Designing a minibinder against a YdbC family protein

A tryptophan sits among aromatic and polar side chains at one end of the binding site on the target, a YdbC family protein from Alkalihalobacillus. The site also takes in an exposed strand edge and a neighboring helical face. All structures and binding outcomes described here come from computation rather than measurement.

Target sequence: MLLKKIICTVRSGQEETFSIGQEQWKAIENCPGFIAQIGGWVKGRENVAMIAAAWDDLPSYKEFMENAHDPIYERTGQEGTIEKIEVRLDDSDGQGETILNEWLKSQNVSLEQEWSIGT

Starting binder, 69 residues: GEYTVTIEDGLIVSASANGKQLLEFPGESAEKVVEALKKLKEAGVKLSGISEEDYDFLFFLISKASFLQ

Predicted complex (target, then binder):
Amino acid sequence: MLLKKIICTVRSGQEETFSIGQEQWKAIENCPGFIAQIGGWVKGRENVAMIAAAWDDLPSYKEFMENAHDPIYERTGQEGTIEKIEVRLDDSDGQGETILNEWLKSQNVSLEQEWSIGT
Amino acid sequence: GEYTVTIEDGLIVSASANGKQLLEFPGESAEKVVEALKKLKEAGVKLSGISEEDYDFLFFLISKASFLQ
């Protein structure tokens, strides 16, 4: 299983635009190999968003990034709202879907229900 | 494997594969980093501790730097 972890620093005043855009990622729900995505804002750091996603494997994720991602991202309008983004990918063995919630909880994230996909 | 890319104001701040950082790229655009990595590969230079598979995937991620959400 591939884990994707995203840490976004959102530009001051762009948080609502970012959040509305994040809801549009629901379009990935039926992408081959997609499992789940959740996220929210870090408590006490209102401009920092964290998102965690699970995919079957690196090939499925690569197919998504090559064929489906860019048109969705363009529709979200999120590019202009992001000051800094860190993306982490990890396909280590023995990881389960519960890691998404565990990671976000450890980062003190308040989950945004409207950002949830596949749960 | 573990892969990390950090982008700030449209520029690559850092990139790593399995804890091995590509330290040549602070403040460079993804296009320039992709060009530099391509030249290193053509010259037969291997990045220390990075397998060819990890290199190719990190190269793929860096080429998508504007779209990593």
């Amino acid at each position: 299983m591939l884990l994707k972890k995203i840490i976004c620093t959102v530009r001051s005043g762009q948080e609502e635009t970012f959040s509305i855009g994040q809801e549009q990622w629901k379009a990935i729900e039926n992408c081959p190999g997609f499992i789940a995505q959740i996220g929210g804002w870090v408590k006490g750091r209102e401009n920092v968003a964290m998102i965690a996603a699970a995919w079957d494997d690196l090939p499925s994720y690569k197919e998504f990034m090559e064929n489906a991602h860019d048109p969705i991202y363009e529709r979200t309008g999120q590019e202009g709202t992001i000051e800094k983004i860190e993306v982490r990918l990890d396909d280590s063995d023995g990881q389960g879907e519960t890691i998404l919630n565990e990671w976000l909880k450890s980062q003190n994230v308040s989950l945004e229900q409207e950002w949830s996909i596949g749960t | 494997g573990e892969y990390t890319v950090t982008i700030e104001d449209g520029l690559i701040v850092s990139a790593s594969a399995n804890g091995k950082q590509l330290l040549e790229f602070p403040g460079e655009s993804a296009e320039k980093v992709v060009e530099a990595l391509k030249k290193l590969k053509e010259a037969g230079v291997k990045l220390s501790g990075i397998s060819e598979e990890d290199y190719d995937f990190l190269f793929f991620l860096i080429s998508k730097a504007s779209f990593l959400q």

The binder's first strand pairs with the target's backbone from Glu83 to Asp91. Its second helix lays Phe57, Phe60, Leu61 and Lys64 against the target, and its tail ends with Gln69 on that tryptophan, Trp25. Each trial mutates the best binder so far, called the baseline, and is compared with it.

Trial 1 changes Glu2 to Arg and Phe57 to Ile, and is predicted to be neutral. Arg2 forms a salt bridge with the target's Asp90 but approaches its Arg88, trading one like-charge neighbor for another. Ile57 keeps target Leu58 and loses Leu89.

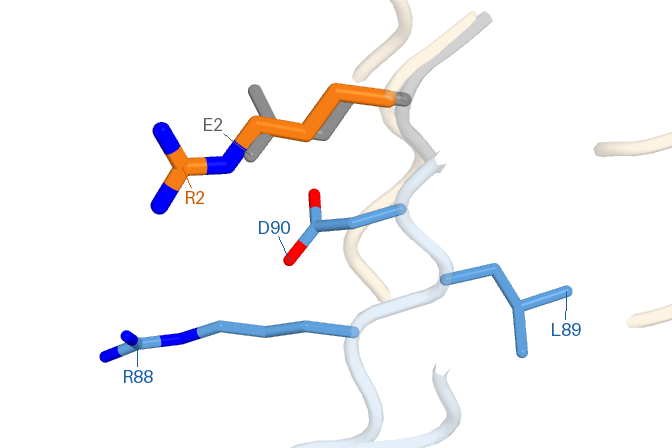
Glu2 to Arg near target Arg88 and Asp90, with the old side chain gray, the new one orange and target residues blue. Throughout, dashed lines are the polar contacts of just the one model drawn; the description keeps to bonds found in a majority of the models.

Trial 2 combines Thr6 to His, Asp9 to Val, Lys64 to Leu and Leu68 to Val. Predicted affinity is much lower. The complex cannot be modelled reliably, so the new contacts are unknown, although Val9 and Leu64 cannot reproduce the salt bridges to target Arg11 and Asp70.

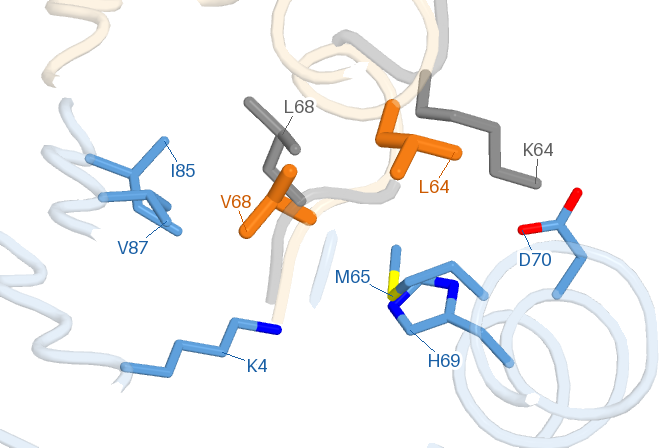
Leu68 to Val and Lys64 to Leu, with target Met65, Asp70 and Val87.

Trial 3, Val5 to Phe with Leu68 to Phe, is predicted to weaken binding. Position 5 keeps its backbone hydrogen bond to target Val87. Leu68 rests against that valine, whereas Phe68 only grazes several target residues, suggesting a poorer fit for the ring.

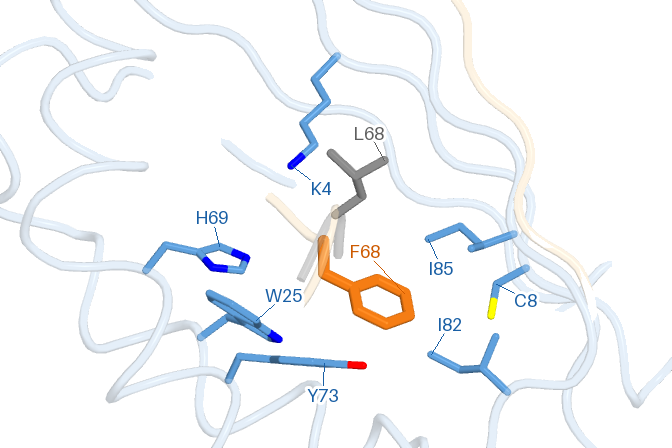
Leu68 to Phe, with target Lys4, His69, Tyr73 and Ile85.

In trial 4, Glu8 to Met and Leu61 to His are disfavored by the calculation. Met8 removes a like-charge pairing with target Glu83, and His61 keeps target Leu89 while hydrogen bonding to the backbone of Val87. These apparent gains do not explain the result, though burying a polar ring may carry a cost.

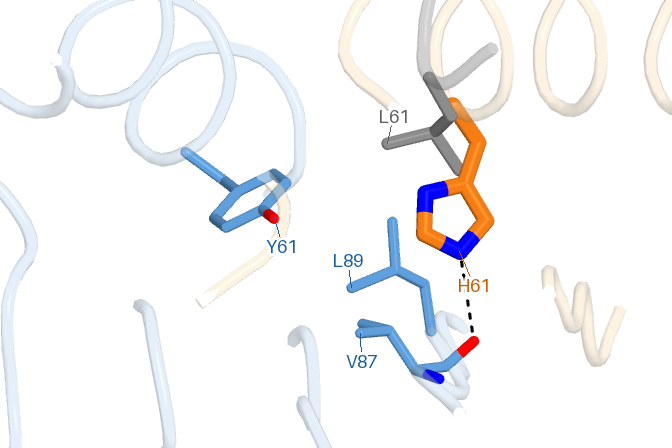
Leu61 to His, with target Tyr61, Val87 and Leu89.

Trial 5 changes Glu8 to His, Phe60 to Asp and Phe67 to Gln, and is predicted to be deleterious. Asp60 gains a salt bridge to target Lys62 but leaves Met65 and Glu66, while Gln67 loses target Asp70 and Tyr73. The charge pair probably cannot repay the lost packing.

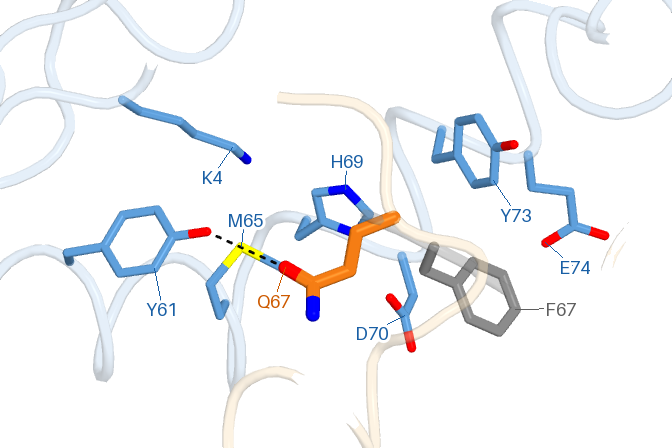
Phe67 to Gln, with target His69, Asp70 and Tyr73.

Trial 6 brings together Gly1 to Ile, Thr4 to Leu, Leu61 to Ile and Gln69 to Leu, and is predicted to diminish binding. Ile61 makes only glancing contact with target Leu89. Leu69 reaches the target's hydrophobic Ile6, Phe18 and Ile82, but gives up Trp25 and the hydrogen bond to Gln22. Either loss may contribute.

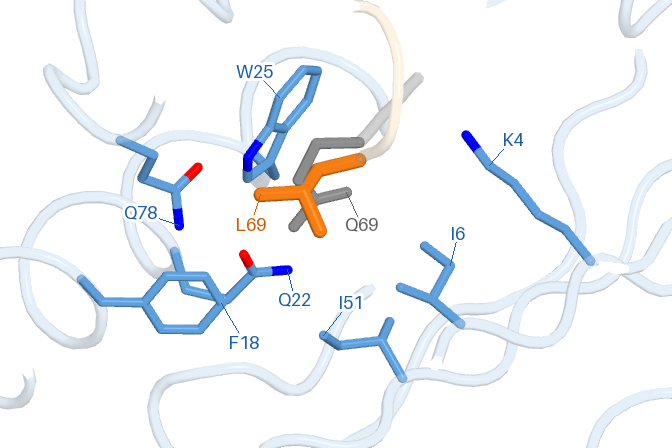
Gln69 to Leu, with target Ile6, Phe18, Gln22 and Trp25.

Trial 7, Thr4 to Val with Phe67 to Arg, is predicted to strengthen binding. Val4 keeps target Glu86 and Arg88, and the binder's Glu2 gains a salt bridge to that arginine. Arg67 still lies against target Asp70 and Tyr73 and adds a salt bridge to Glu74, so a long, positive side chain plausibly suits this acidic patch. Both mutations enter the baseline.

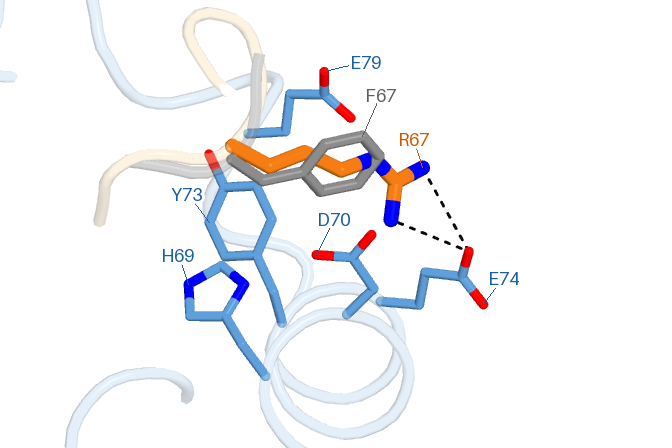
Phe67 to Arg, with target Asp70, Tyr73 and Glu74.

Trial 8 changes Phe57 to Asp and Ser66 to Leu, and predicted affinity is lower. Asp57 pairs with target Lys62, but loses Tyr61 and Leu89 and sits near the like-charged Asp91. Position 66 stays peripheral, so a charge in a hydrophobic patch is the likelier cause.

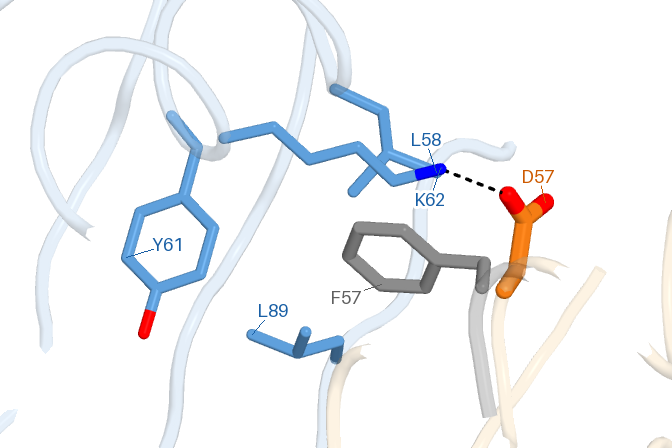
Phe57 to Asp, with target Leu58, Tyr61, Lys62 and Leu89.

Trial 9 combines Glu8 to Gln, Phe57 to Ala, Phe60 to Asn and Leu68 to Met, and is predicted to weaken binding greatly. Met68 keeps target Val87 but loses a backbone hydrogen bond to Lys4. Ala57 merely brushes target Leu58, and Asn60 retains only target Lys62. Removing both rings probably leaves the helix poorly seated.

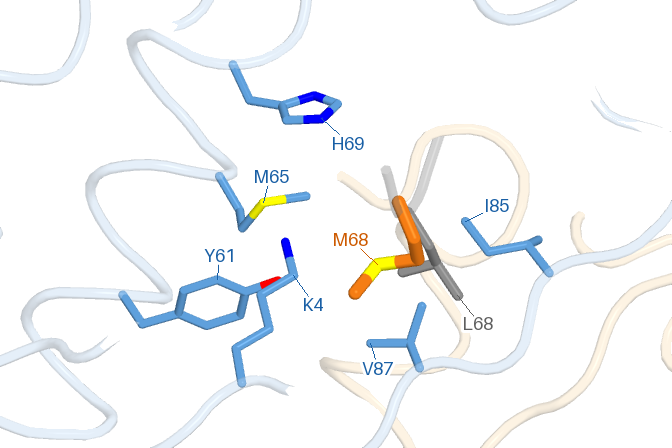
Leu68 to Met, with target Lys4, Ile85 and Val87.

In trial 10, Lys64 to Met and Gln69 to Thr are predicted to be deleterious. Met64 still touches target Met65 but cannot form the salt bridge to Asp70. Thr69 loses target Trp25 and the hydrogen bonds to Gln22 and Gln78, apparently because it is too short.

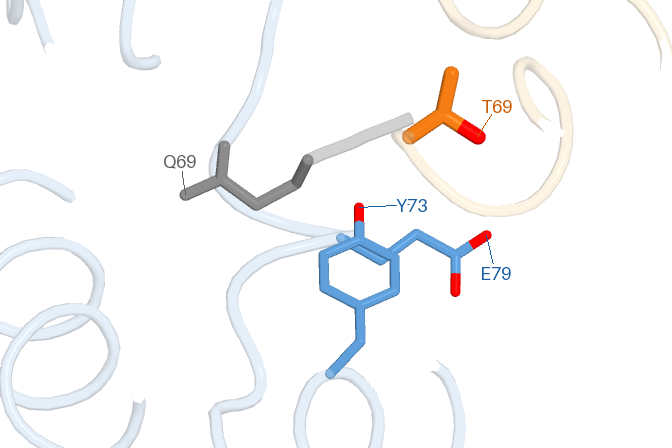
Gln69 to Thr near target Tyr73 and Glu79, with the old binder laid onto the new pose.

Trial 11 changes Ile7 to Val, Asp9 to Asn and Val33 to Ala, and is favored by the calculation. Val7 keeps its backbone bond to target Ile85 but loses the packing there. Asn9 replaces the salt bridge to target Arg11 with a hydrogen bond, and Ala33 makes no lasting target contact. The contacts do not readily explain the gain. All three mutations are carried forward.

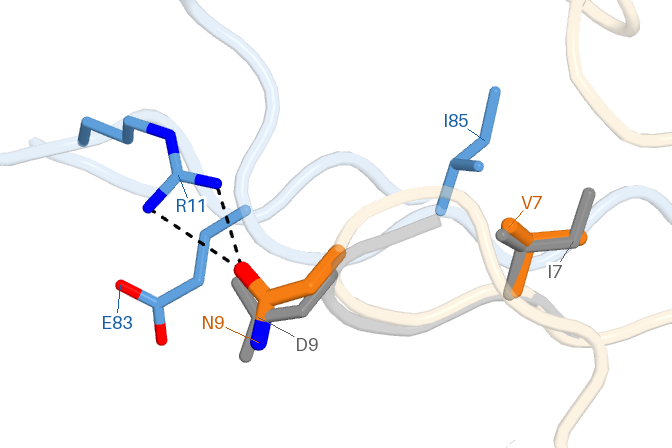
Ile7 to Val and Asp9 to Asn, with target Arg11, Glu83 and Ile85.

Trial 12, Thr6 to Arg with Phe60 to Val, leaves predicted affinity about the same. Arg6 leaves target Lys84 for a salt bridge with Glu86, while Val60 keeps target Lys62 and exchanges Met65 and Glu66 for Tyr61. Gains and losses may cancel, and the baseline stands.

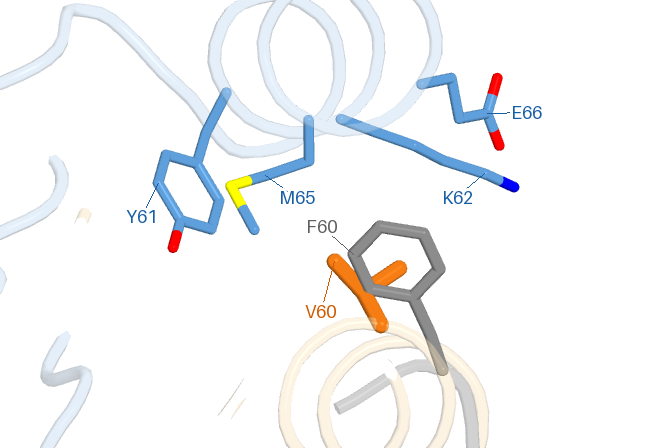
Phe60 to Val, with target Tyr61, Lys62, Met65 and Glu66.

In trial 13, Glu2 to Leu and Phe60 to His are predicted to be neutral. Leu2 sheds both the salt bridge to target Arg88 and the like-charge pairing with Asp90, perhaps an even trade. His60 keeps target Lys62 and Glu66 but loses Met65. Neither mutation is kept.

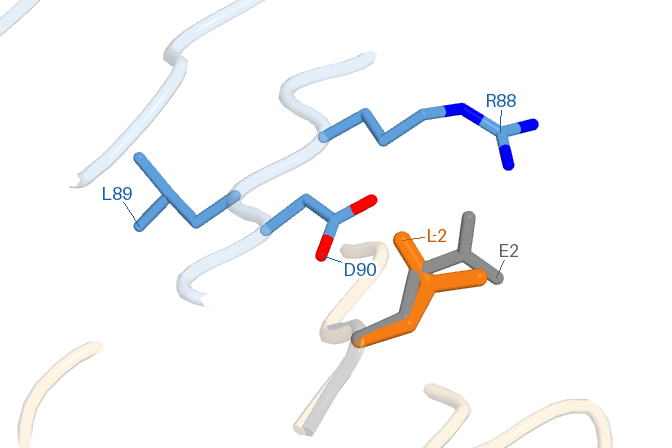
Glu2 to Leu, with target Arg88, Leu89 and Asp90.

Trial 14 changes Gly1 to Asn and Asn9 to Gln, and predicted affinity is much lower. Both positions keep their backbone bonds, but Gln9 loses the hydrogen bond to target Arg11. Its extra methylene may misplace the amide, though this hardly accounts for so large a drop.

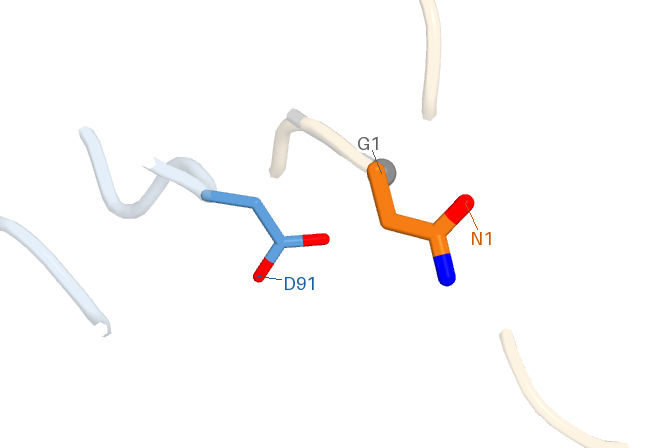
Gly1 to Asn, with target Asp91.

Trial 15 combines Gly1 to Val, Phe60 to Leu, Leu68 to His and Gln69 to Arg, and is strongly disfavored by the calculation. Val1 drops a hydrogen bond to target Asp91, and Leu60 loses target Glu66. His68 sets a polar ring against target Val87. Arg69 retains target Gln22 and Trp25 but brings positive charge beside Lys4, Ile6 and Ile51, probably a costly setting for it.

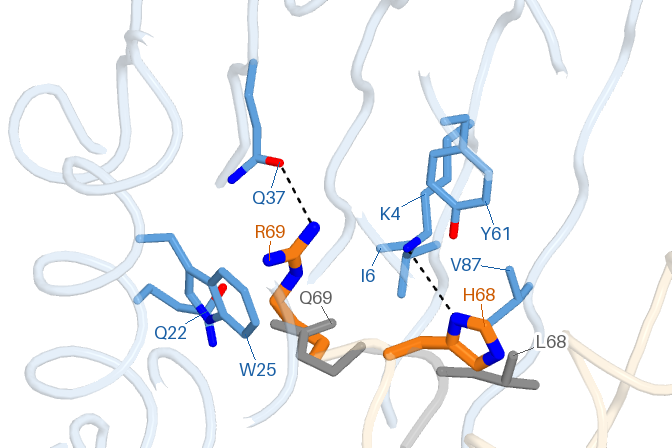
Gln69 to Arg and Leu68 to His, with target Lys4, Gln22, Trp25 and Val87.

Trial 16 brings together Gly1 to Gln, Val13 to Leu, Gly27 to Val and Ser66 to Asp, and is predicted to boost binding. Gln1 keeps the backbone pairing with target Asp91, Leu13 and Asp66 only skim the target, and Val27 has no consistent contact. The binder's Arg67 gains packing against target His69 but loses its bridge to Glu74. These shifts offer no clear explanation, and the effect may lie within the binder's fold. All four join the baseline.

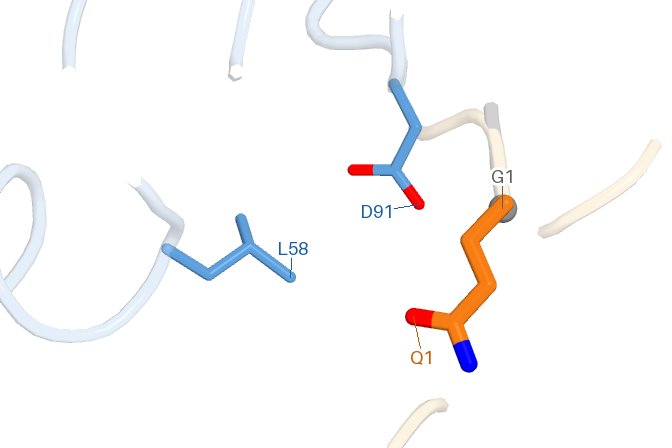
Gly1 to Gln, with target Leu58 and Asp91.

Trial 17 changes Asn9 to Ser, Asp66 to Thr, Leu68 to Tyr and Gln69 to Leu, and is predicted to diminish binding sharply. Tyr68 and Leu69 add hydrophobic contacts, and the binder's Arg67 gains salt bridges. However, Ser9 loses the hydrogen bond to target Arg11, and Leu69 loses those to target Gln22 and Gln78. These specific bonds may matter more than the extra packing.

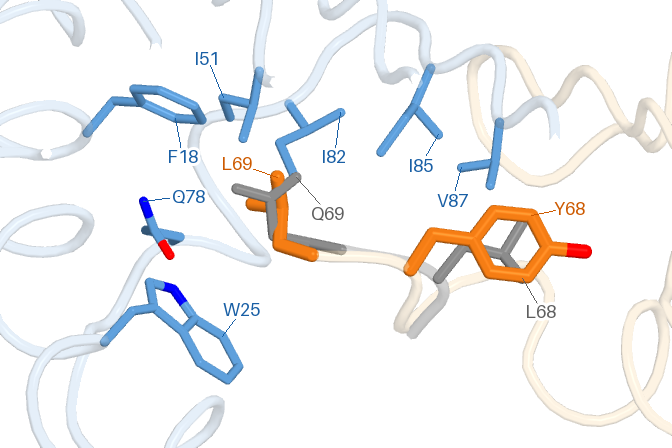
Gln69 to Leu and Leu68 to Tyr, with target Phe18, Trp25, Gln78 and Val87.

In trial 18, Glu2 to Arg, Val7 to Leu, Glu8 to Arg and Leu68 to Gly are predicted to be highly deleterious. The arginines form salt bridges with target Asp91 and Glu83, and Leu7 meets target Ile85, but the binder's Gln1 loses its backbone pairing. Gly68 loses the bond to target Lys4 and most contact with Val87, which may loosen the tail.

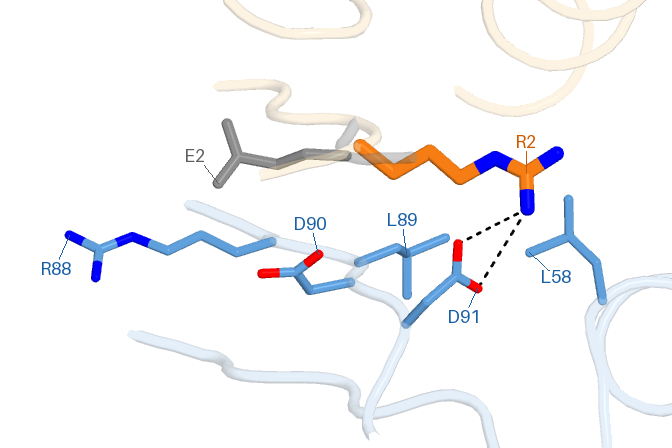
Glu2 to Arg, with target Leu58, Leu89 and Asp91.

The best design comes from trial 16 and includes the mutations of trials 7 and 11. Its interface is modelled with confidence, and its predicted affinity is much higher than that of the starting binder.

Final binder: QEYVVTVENGLILSASANGKQLLEFPVESAEKAVEALKKLKEAGVKLSGISEEDYDFLFFLISKADRLQ

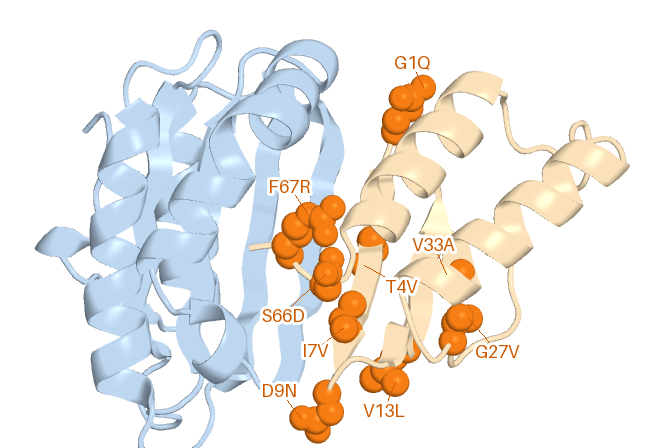
The final complex, with the target pale blue, the binder pale orange and side chains that differ from the start as orange spheres.

Because every trial changes several residues, preferences at single positions are inferences. The predictions favor a binder strand paired with the target's edge through the backbones of positions 1, 3, 5, 7 and 9, with Asn or Asp at 9 engaging target Arg11. On the binder's helix, they favor a large hydrophobic residue at 57, Leu61 against target Leu89, and Lys64 paired with target Asp70. Binder positions 2 and 60 accept some variation. In the tail, they favor Arg67 beside the target's acidic helix, Leu68 on target Val87, and Gln69 lying against target Trp25 while bonding to Gln22 and Gln78. They disfavor designs that put Asp or Ala at 57 or Asp or Asn at 60, remove the charge at 64, lose the bond to target Arg11, or replace the binder's Leu61, Leu68 or Gln69, even when the replacement touches more of the target.